Substitutions in a nanobody designed against AriR

The target was the biofilm development protein AriR from Erwiniaceae, possibly a single domain of it: MQDVAASARQITDYFNNAGDLLKTEGEVIKQIVADLRRRKSAFSNKDIIICLLEKLETESDVVQLDIYRHALEMVVQQTPDDLSA

The starting nanobody, numbered sequentially along its chain, was: QVQLQESGGGLVQAGGSLRLSCAASGSDVSDAIMGWYRQAPGKQREFVAISYKTRTAYAGSVKGRFTISRDNAKNTVYLQMNSLEPEDTAVYYCNVQDGSDSYWGQGTQVTVSA

This is the structural model for those sequences.
Amino acid sequence: MQDVAASARQITDYFNNAGDLLKTEGEVIKQIVADLRRRKSAFSNKDIIICLLEKLETESDVVQLDIYRHALEMVVQQTPDDLSA
Amino acid sequence: QVQLQESGGGLVQAGGSLRLSCAASGSDVSDAIMGWYRQAPGKQREFVAISYKTRTAYAGSVKGRFTISRDNAKNTVYLQMNSLEPEDTAVYYCNVQDGSDSYWGQGTQVTVSA
């Protein structure tokens, strides 16, 4: 298995144990990872962050922007080290 | 290898401004995610701002007060901090993330007095 799949599962597992807000952030991250896995043979935390930045740039709904911002914070804060490990 | 040098920290009164700089050396970082994080005593490091090319994002607590910018010719990222509050007191760290690699600076202290 490419290490990114194992790392993505670990990230989503952390978020699945939270309330509705964290579950929503986790679902955003899971969908981004699923899309990346279909499009690329390998990807890293950088690719996930770039996707979130794009969503933040194009979204106008205040609630959705807050969800994307929290998802971004979780990705950048949880482990700044390489997710491919 | 990328090496990072932060500067611009210091002591400032509430309501004041500071501009942090982070110069990267060792390789070109124009295609990297560059950002600022901070850690107050006894707390976990928290996200402040990141930049990738023309895209930026900010923590909710600093949005509207802080501006991240970059100068690719100087291989440098900046954080303009306005309307500083005592709660902004922390060590500020520069981060570069390029592909799977992540690099951190040594940090620069920012202290905001009431």
């Amino acid at each position: 298995m490419q290490d990114v799949a194992a790392s993505a599962r670990q990230i989503t597992d952390y978020f699945n144990n939270a309330g509705d807000l964290l579950k929503t952030e986790g679902e955003v991250i899971k969908q981004i990872v699923a899309d990346l896995r279909r499009r690329k043979s390998a990807f890293s935390n950088k690719d996930i962050i770039i996707c979130l930045l794009e969503k933040l740039e194009t979204e106008s709904d205040v609630v959705q922007l807050d969800i994307y911002r929290h998802a971004l914070e979780m990705v950048v804060q949880q482990t700044p080290d390489d997710l491919s490990a | 290898q990328v090496q990072l040098q932060e500067s611009g920290g210091g002591l400032v009164q509430a309501g004041g401004s500071l501009r942090l700089s982070c110069a990267a050396s060792g390789s070109d970082v124009s295609d990297a995610i560059m950002g600022w994080y901070r850690q107050a005593p006894g707390k976990q490091r928290e996200f402040v701002a990141i930049s990738y090319k023309t895209r930026t994002a900010y923590a909710g607590s600093v949005k509207g007060r802080f501006t991240i910018s970059r100068d690719n010719a100087k291989n440098t990222v900046y954080l303009q901090m306005n309307s500083l509050e005592p709660e902004d007191t922390a060590v500020y760290y520069c981060n570069v993330q390029d592909g799977s690699d992540s690099y951190w600076g040594q940090g620069t202290q920012v202290t905001v007095s009431a």

All structures and binding outcomes described here were predicted by computation, and none was measured.

In round 1, D98K in CDR3 was computed to be neutral. D98 had formed a salt bridge with target K46, whereas the lysine only grazed it, and the bridge from binder D31 to K46 also disappeared. These charge pairs apparently contributed little, and the starting design remained the incumbent.

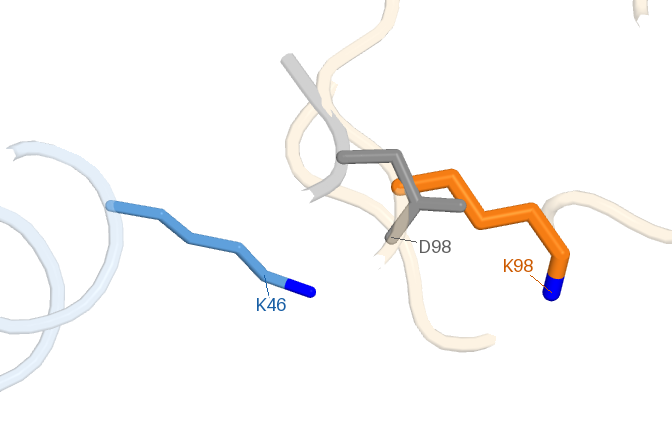
D98K beside target K46, with the old side chain in gray, the new one in orange and target residues in blue. Each close-up shows one of several predicted models, with close polar atoms joined by dashes; some don't hold up in repeat predictions, and the text doesn't count them.

Round 2 tested D101A, also in CDR3, with no computed change. Neither side chain made steady contact with the target, which probably explained the indifference. The substitution was not kept.

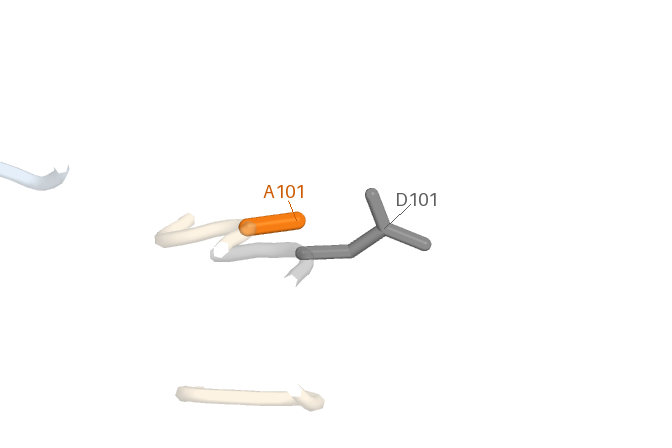
D101A, with no target residue close enough to be drawn.

Y52K, in round 3, was computed to be strongly unfavorable and was discarded. This CDR2 tyrosine had packed against target I50, and the variant could not be docked with confidence. A flexible, charged chain was probably a poor replacement for a broad ring on a hydrophobic helix surface.

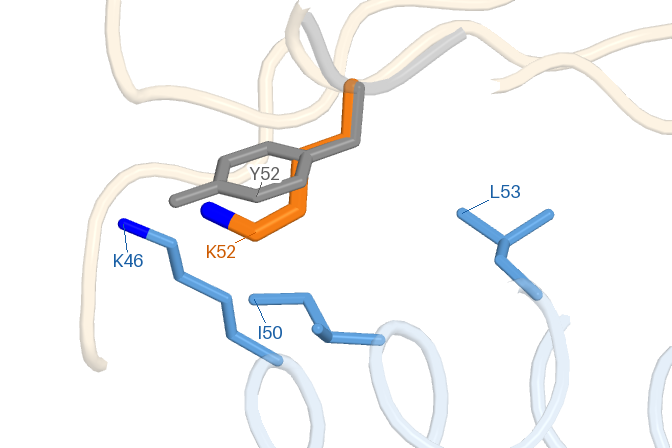
Y52K laid onto the earlier design's pose, with target K46, I50 and L53.

Round 4 introduced I50N in CDR2, which was computed to be about neutral and was not retained. The isoleucine had rested on target L53 and L72; asparagine only brushed these and I49. The pose shifted, and binder R55 left L53, while binder F47 gained packing on target R69 and a backbone hydrogen bond to E73, possibly offsetting the losses.

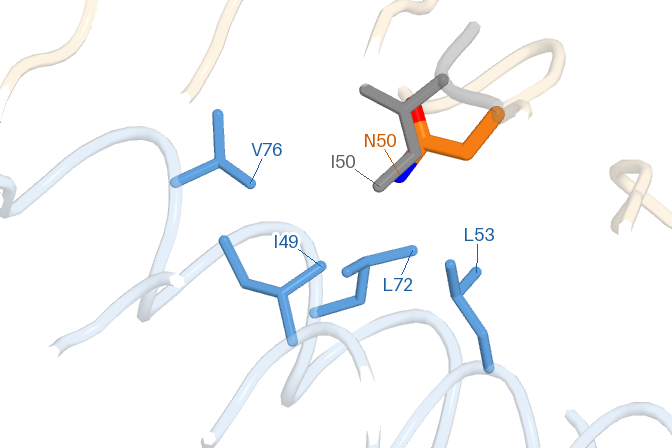
Binder I50N with target I49, L53, L72 and V76.

In round 5, the CDR2 substitution A57R was computed to be unfavorable, so the incumbent stood. Alanine had lightly touched target L53, L56 and L72. Arginine packed on L56, but the pose moved and binder R55 lost its packing on L53. Despite new contacts from binder F47 and Q97, the site seemed ill suited to a large, charged residue.

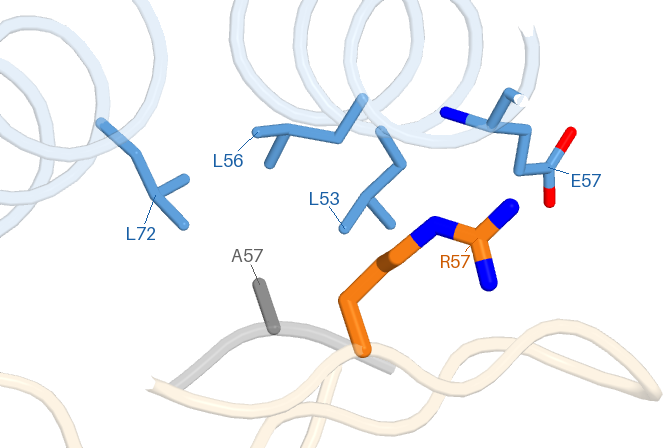
A57R with target L53, L56, E57 and L72.

Round 6 made the CDR1 substitution I33L, which was computed to be favorable and gave a new incumbent. Both isomers packed on target K46 and I49, so the contact changes lay elsewhere. Binder Y37 gained hydrogen bonds to target T79 and the V76 backbone, and binder Q97 packed on T79, although binder I50 left target L72. Moving the side-chain branch may have let the nanobody seat better.

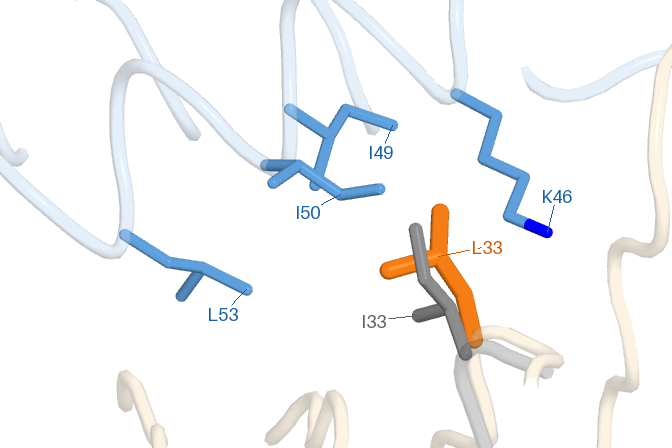
I33L with target K46, I49, I50 and L53.

L33M followed in round 7 and was computed to be unfavorable. Methionine kept the packing on target K46 and I49 and also reached target I50. However, binder D31 lost its salt bridge and backbone hydrogen bond to K46, and binder Y37 lost its bond to the V76 backbone. The longer chain may have disturbed the seating, and leucine was retained.

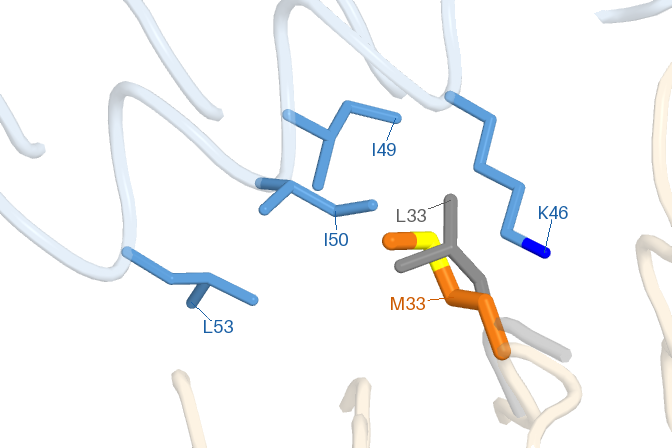
L33M with target K46, I49, I50 and L53.

For Y52M, in round 8, the computed effect was strongly unfavorable. The tyrosine's packing on target I50 gave way to a complex with no reliable pose. Since methionine is uncharged, the lysine's charge alone seemed insufficient to explain round 3. Y52 stayed.

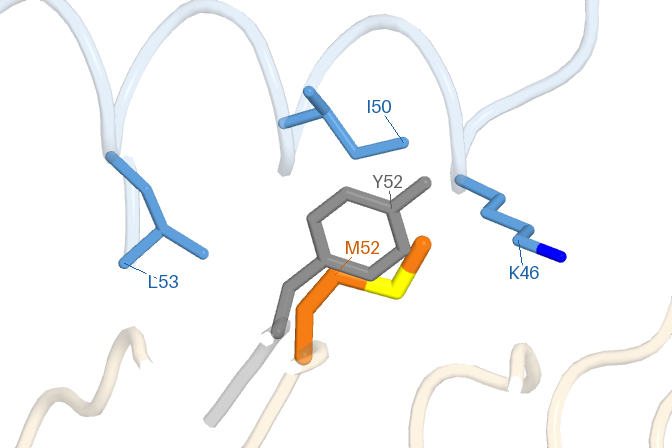
Y52M with target K46, I50 and L53.

Round 9 combined D31S, Y52D and R55K, a set computed to be strongly unfavorable and rejected. S31 kept the backbone hydrogen bond to target K46 without the salt bridge, and D52 scarcely reached target I50. K55 packed on target E54 and E57 but lacked the arginine's L53 contact and E57 salt bridge. Binder Y37 also lost its hydrogen bonds. Removal of Y52 was a plausible cause, though it was not isolated.

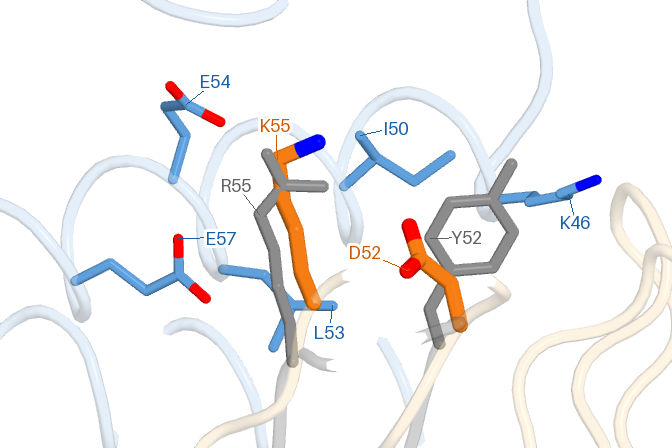
R55K and Y52D with target K46, I50, L53, E54 and E57.

In round 10, Y52L was computed to be strongly unfavorable, leaving the incumbent unchanged. No dependable pose emerged. Even a branched hydrophobic residue did not stand in for tyrosine against target I50, suggesting that the ring's size or flat shape mattered.

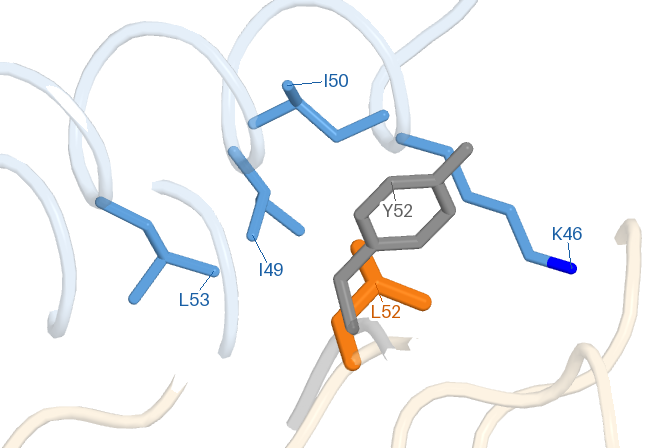
Y52L with target K46, I49, I50 and L53.

R55L, Q97R and D98L entered together in round 11 and were computed to be strongly unfavorable. In the incumbent, R55 packed on target L53 and E54 and paired with E57, Q97 packed on and hydrogen-bonded to T79, and D98 paired with K46. The discarded variant had no trustworthy pose to show what went amiss. Making CDR3 more positive near target K46 might have contributed, although D98K alone had been tolerated.

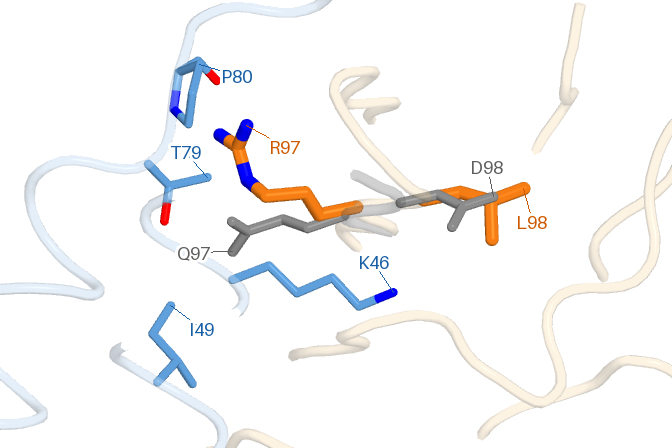
Q97R and D98L laid onto the earlier design's pose, with target K46, I49, T79 and P80.

Round 12 combined R55L, Q97M and G99D; the set was computed to be favorable and became the incumbent. L55 gave up the salt bridge but packed on target L53, E54 and E57. M97 exchanged the hydrogen bond to target T79 for packing across T79, P80 and L83. D99 replaced glycine's backbone bond to target S44 with a salt bridge to K46, while binder D98 lost its own. Binder Y37, N95 and W104 gained packing on P80, though Y37 and W104 each lost hydrogen bonding. Broader nonpolar contact may have outweighed the polar losses, but no single substitution could be credited. R55L was evidently tolerable in this company.

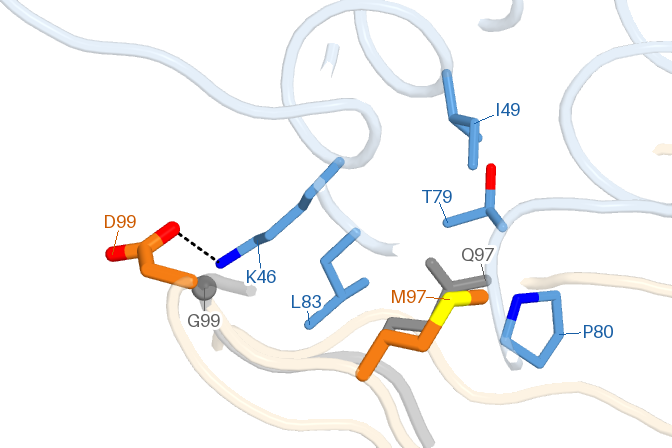
Q97M and G99D with target K46, I49, T79, P80 and L83.

N95L, in round 13, was computed to be unfavorable and was dropped. This CDR3 asparagine had packed on target P80, whereas leucine made no steady contact. Binder M97 moved from P80 and L83 to target K46, and binder S102 also left P80. Asparagine may therefore have helped hold the loop against the proline.

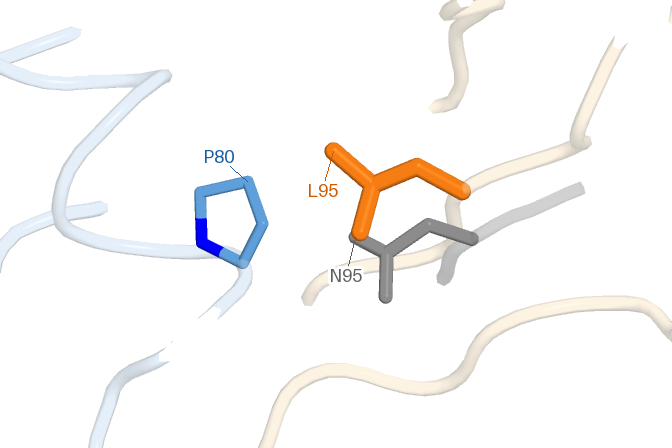
N95L beside target P80.

Round 14 tried S100G in CDR3, and the computed outcome was essentially unchanged. Serine barely met target L83, and glycine only skimmed L83 and S44, consistent with a peripheral position. Binder M97 gained packing on target I49 and binder D98 regained its K46 salt bridge, without evident benefit. Serine was kept.

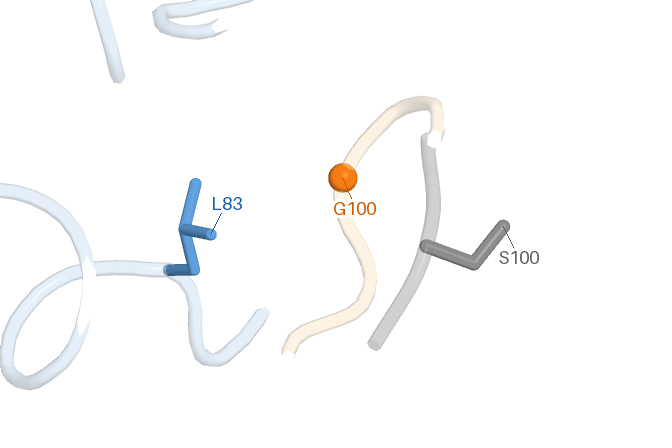
S100G beside target L83.

In round 15, A57G was computed to be favorable and was carried forward. Glycine remained in faint contact with target L53 and L72 but no longer with L56. Binder I50 gained packing on L53, and binder D99 traded its K46 salt bridge for a hydrogen bond to target S44. Together with A57R, this suggested that less bulk, or greater backbone freedom, helped CDR2 settle against the helix.

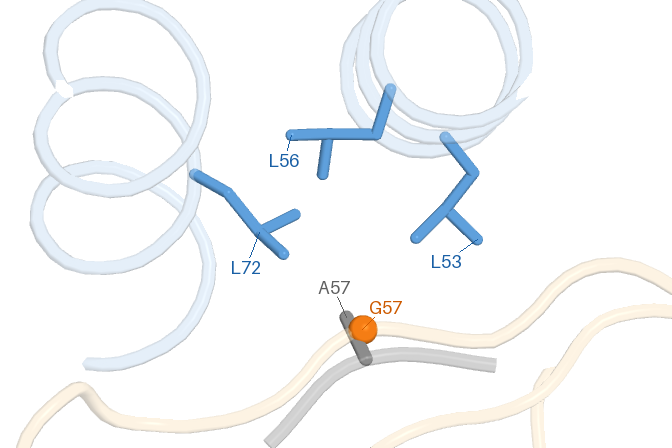
A57G with target L53, L56 and L72.

Round 16 applied D31T, Y52K and D98N, which together were computed to be strongly unfavorable and were not adopted. T31 lost the aspartate's hold on target K46, although N98 made a backbone hydrogen bond to that residue. K52 still packed on target I50. Elsewhere, binder R45 lost its salt bridge to target D81, binder M97 left L83 and binder D99 left S44. Y52K had been damaging alone, but its share here could not be separated.

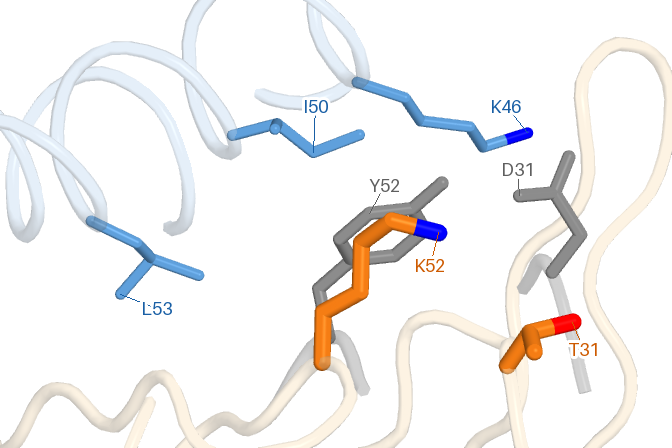
Y52K and D31T with target K46, I50 and L53.

The best design was the incumbent from round 15, carrying I33L, R55L, A57G, Q97M and G99D. It had a confidently modelled interface and was computed to be far more favorable than the start. Its sequence was: QVQLQESGGGLVQAGGSLRLSCAASGSDVSDALMGWYRQAPGKQREFVAISYKTLTGYAGSVKGRFTISRDNAKNTVYLQMNSLEPEDTAVYYCNVMDDSDSYWGQGTQVTVSA

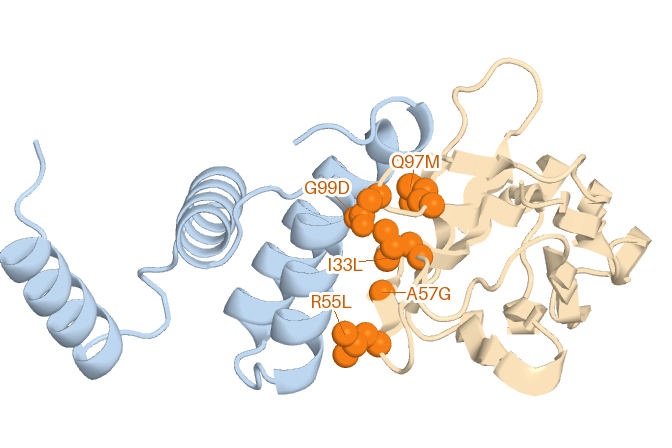
The final complex, with the target in pale blue, the binder in pale orange and side chains that differ from the start as orange spheres.

Overall, the predictions favored close, largely nonpolar packing on the target's helices. They most clearly favored tyrosine at binder position 52, against target I50, since every variant lacking it fared much worse. Leucine was preferred to isoleucine or methionine at position 33, against target K46 and I49, and glycine was preferred at 57, beside target L53. Asparagine at 95 suited target P80. L55 along target L53, E54 and E57, M97 across T79, P80 and L83, and D99 near S44 were favored as a group, although D99 ended near the like-charged target D47. Framework residues Y37, R45, F47, G60 and W104 contacted the target stretch from E73 to D81 but were never varied. Salt bridges to target K46 appeared negotiable, and binder positions 98, 100 and 101 tolerated the single substitutions tried. The predictions argued against replacing Y52, placing arginine at 57, lengthening residue 33 or putting leucine at 95.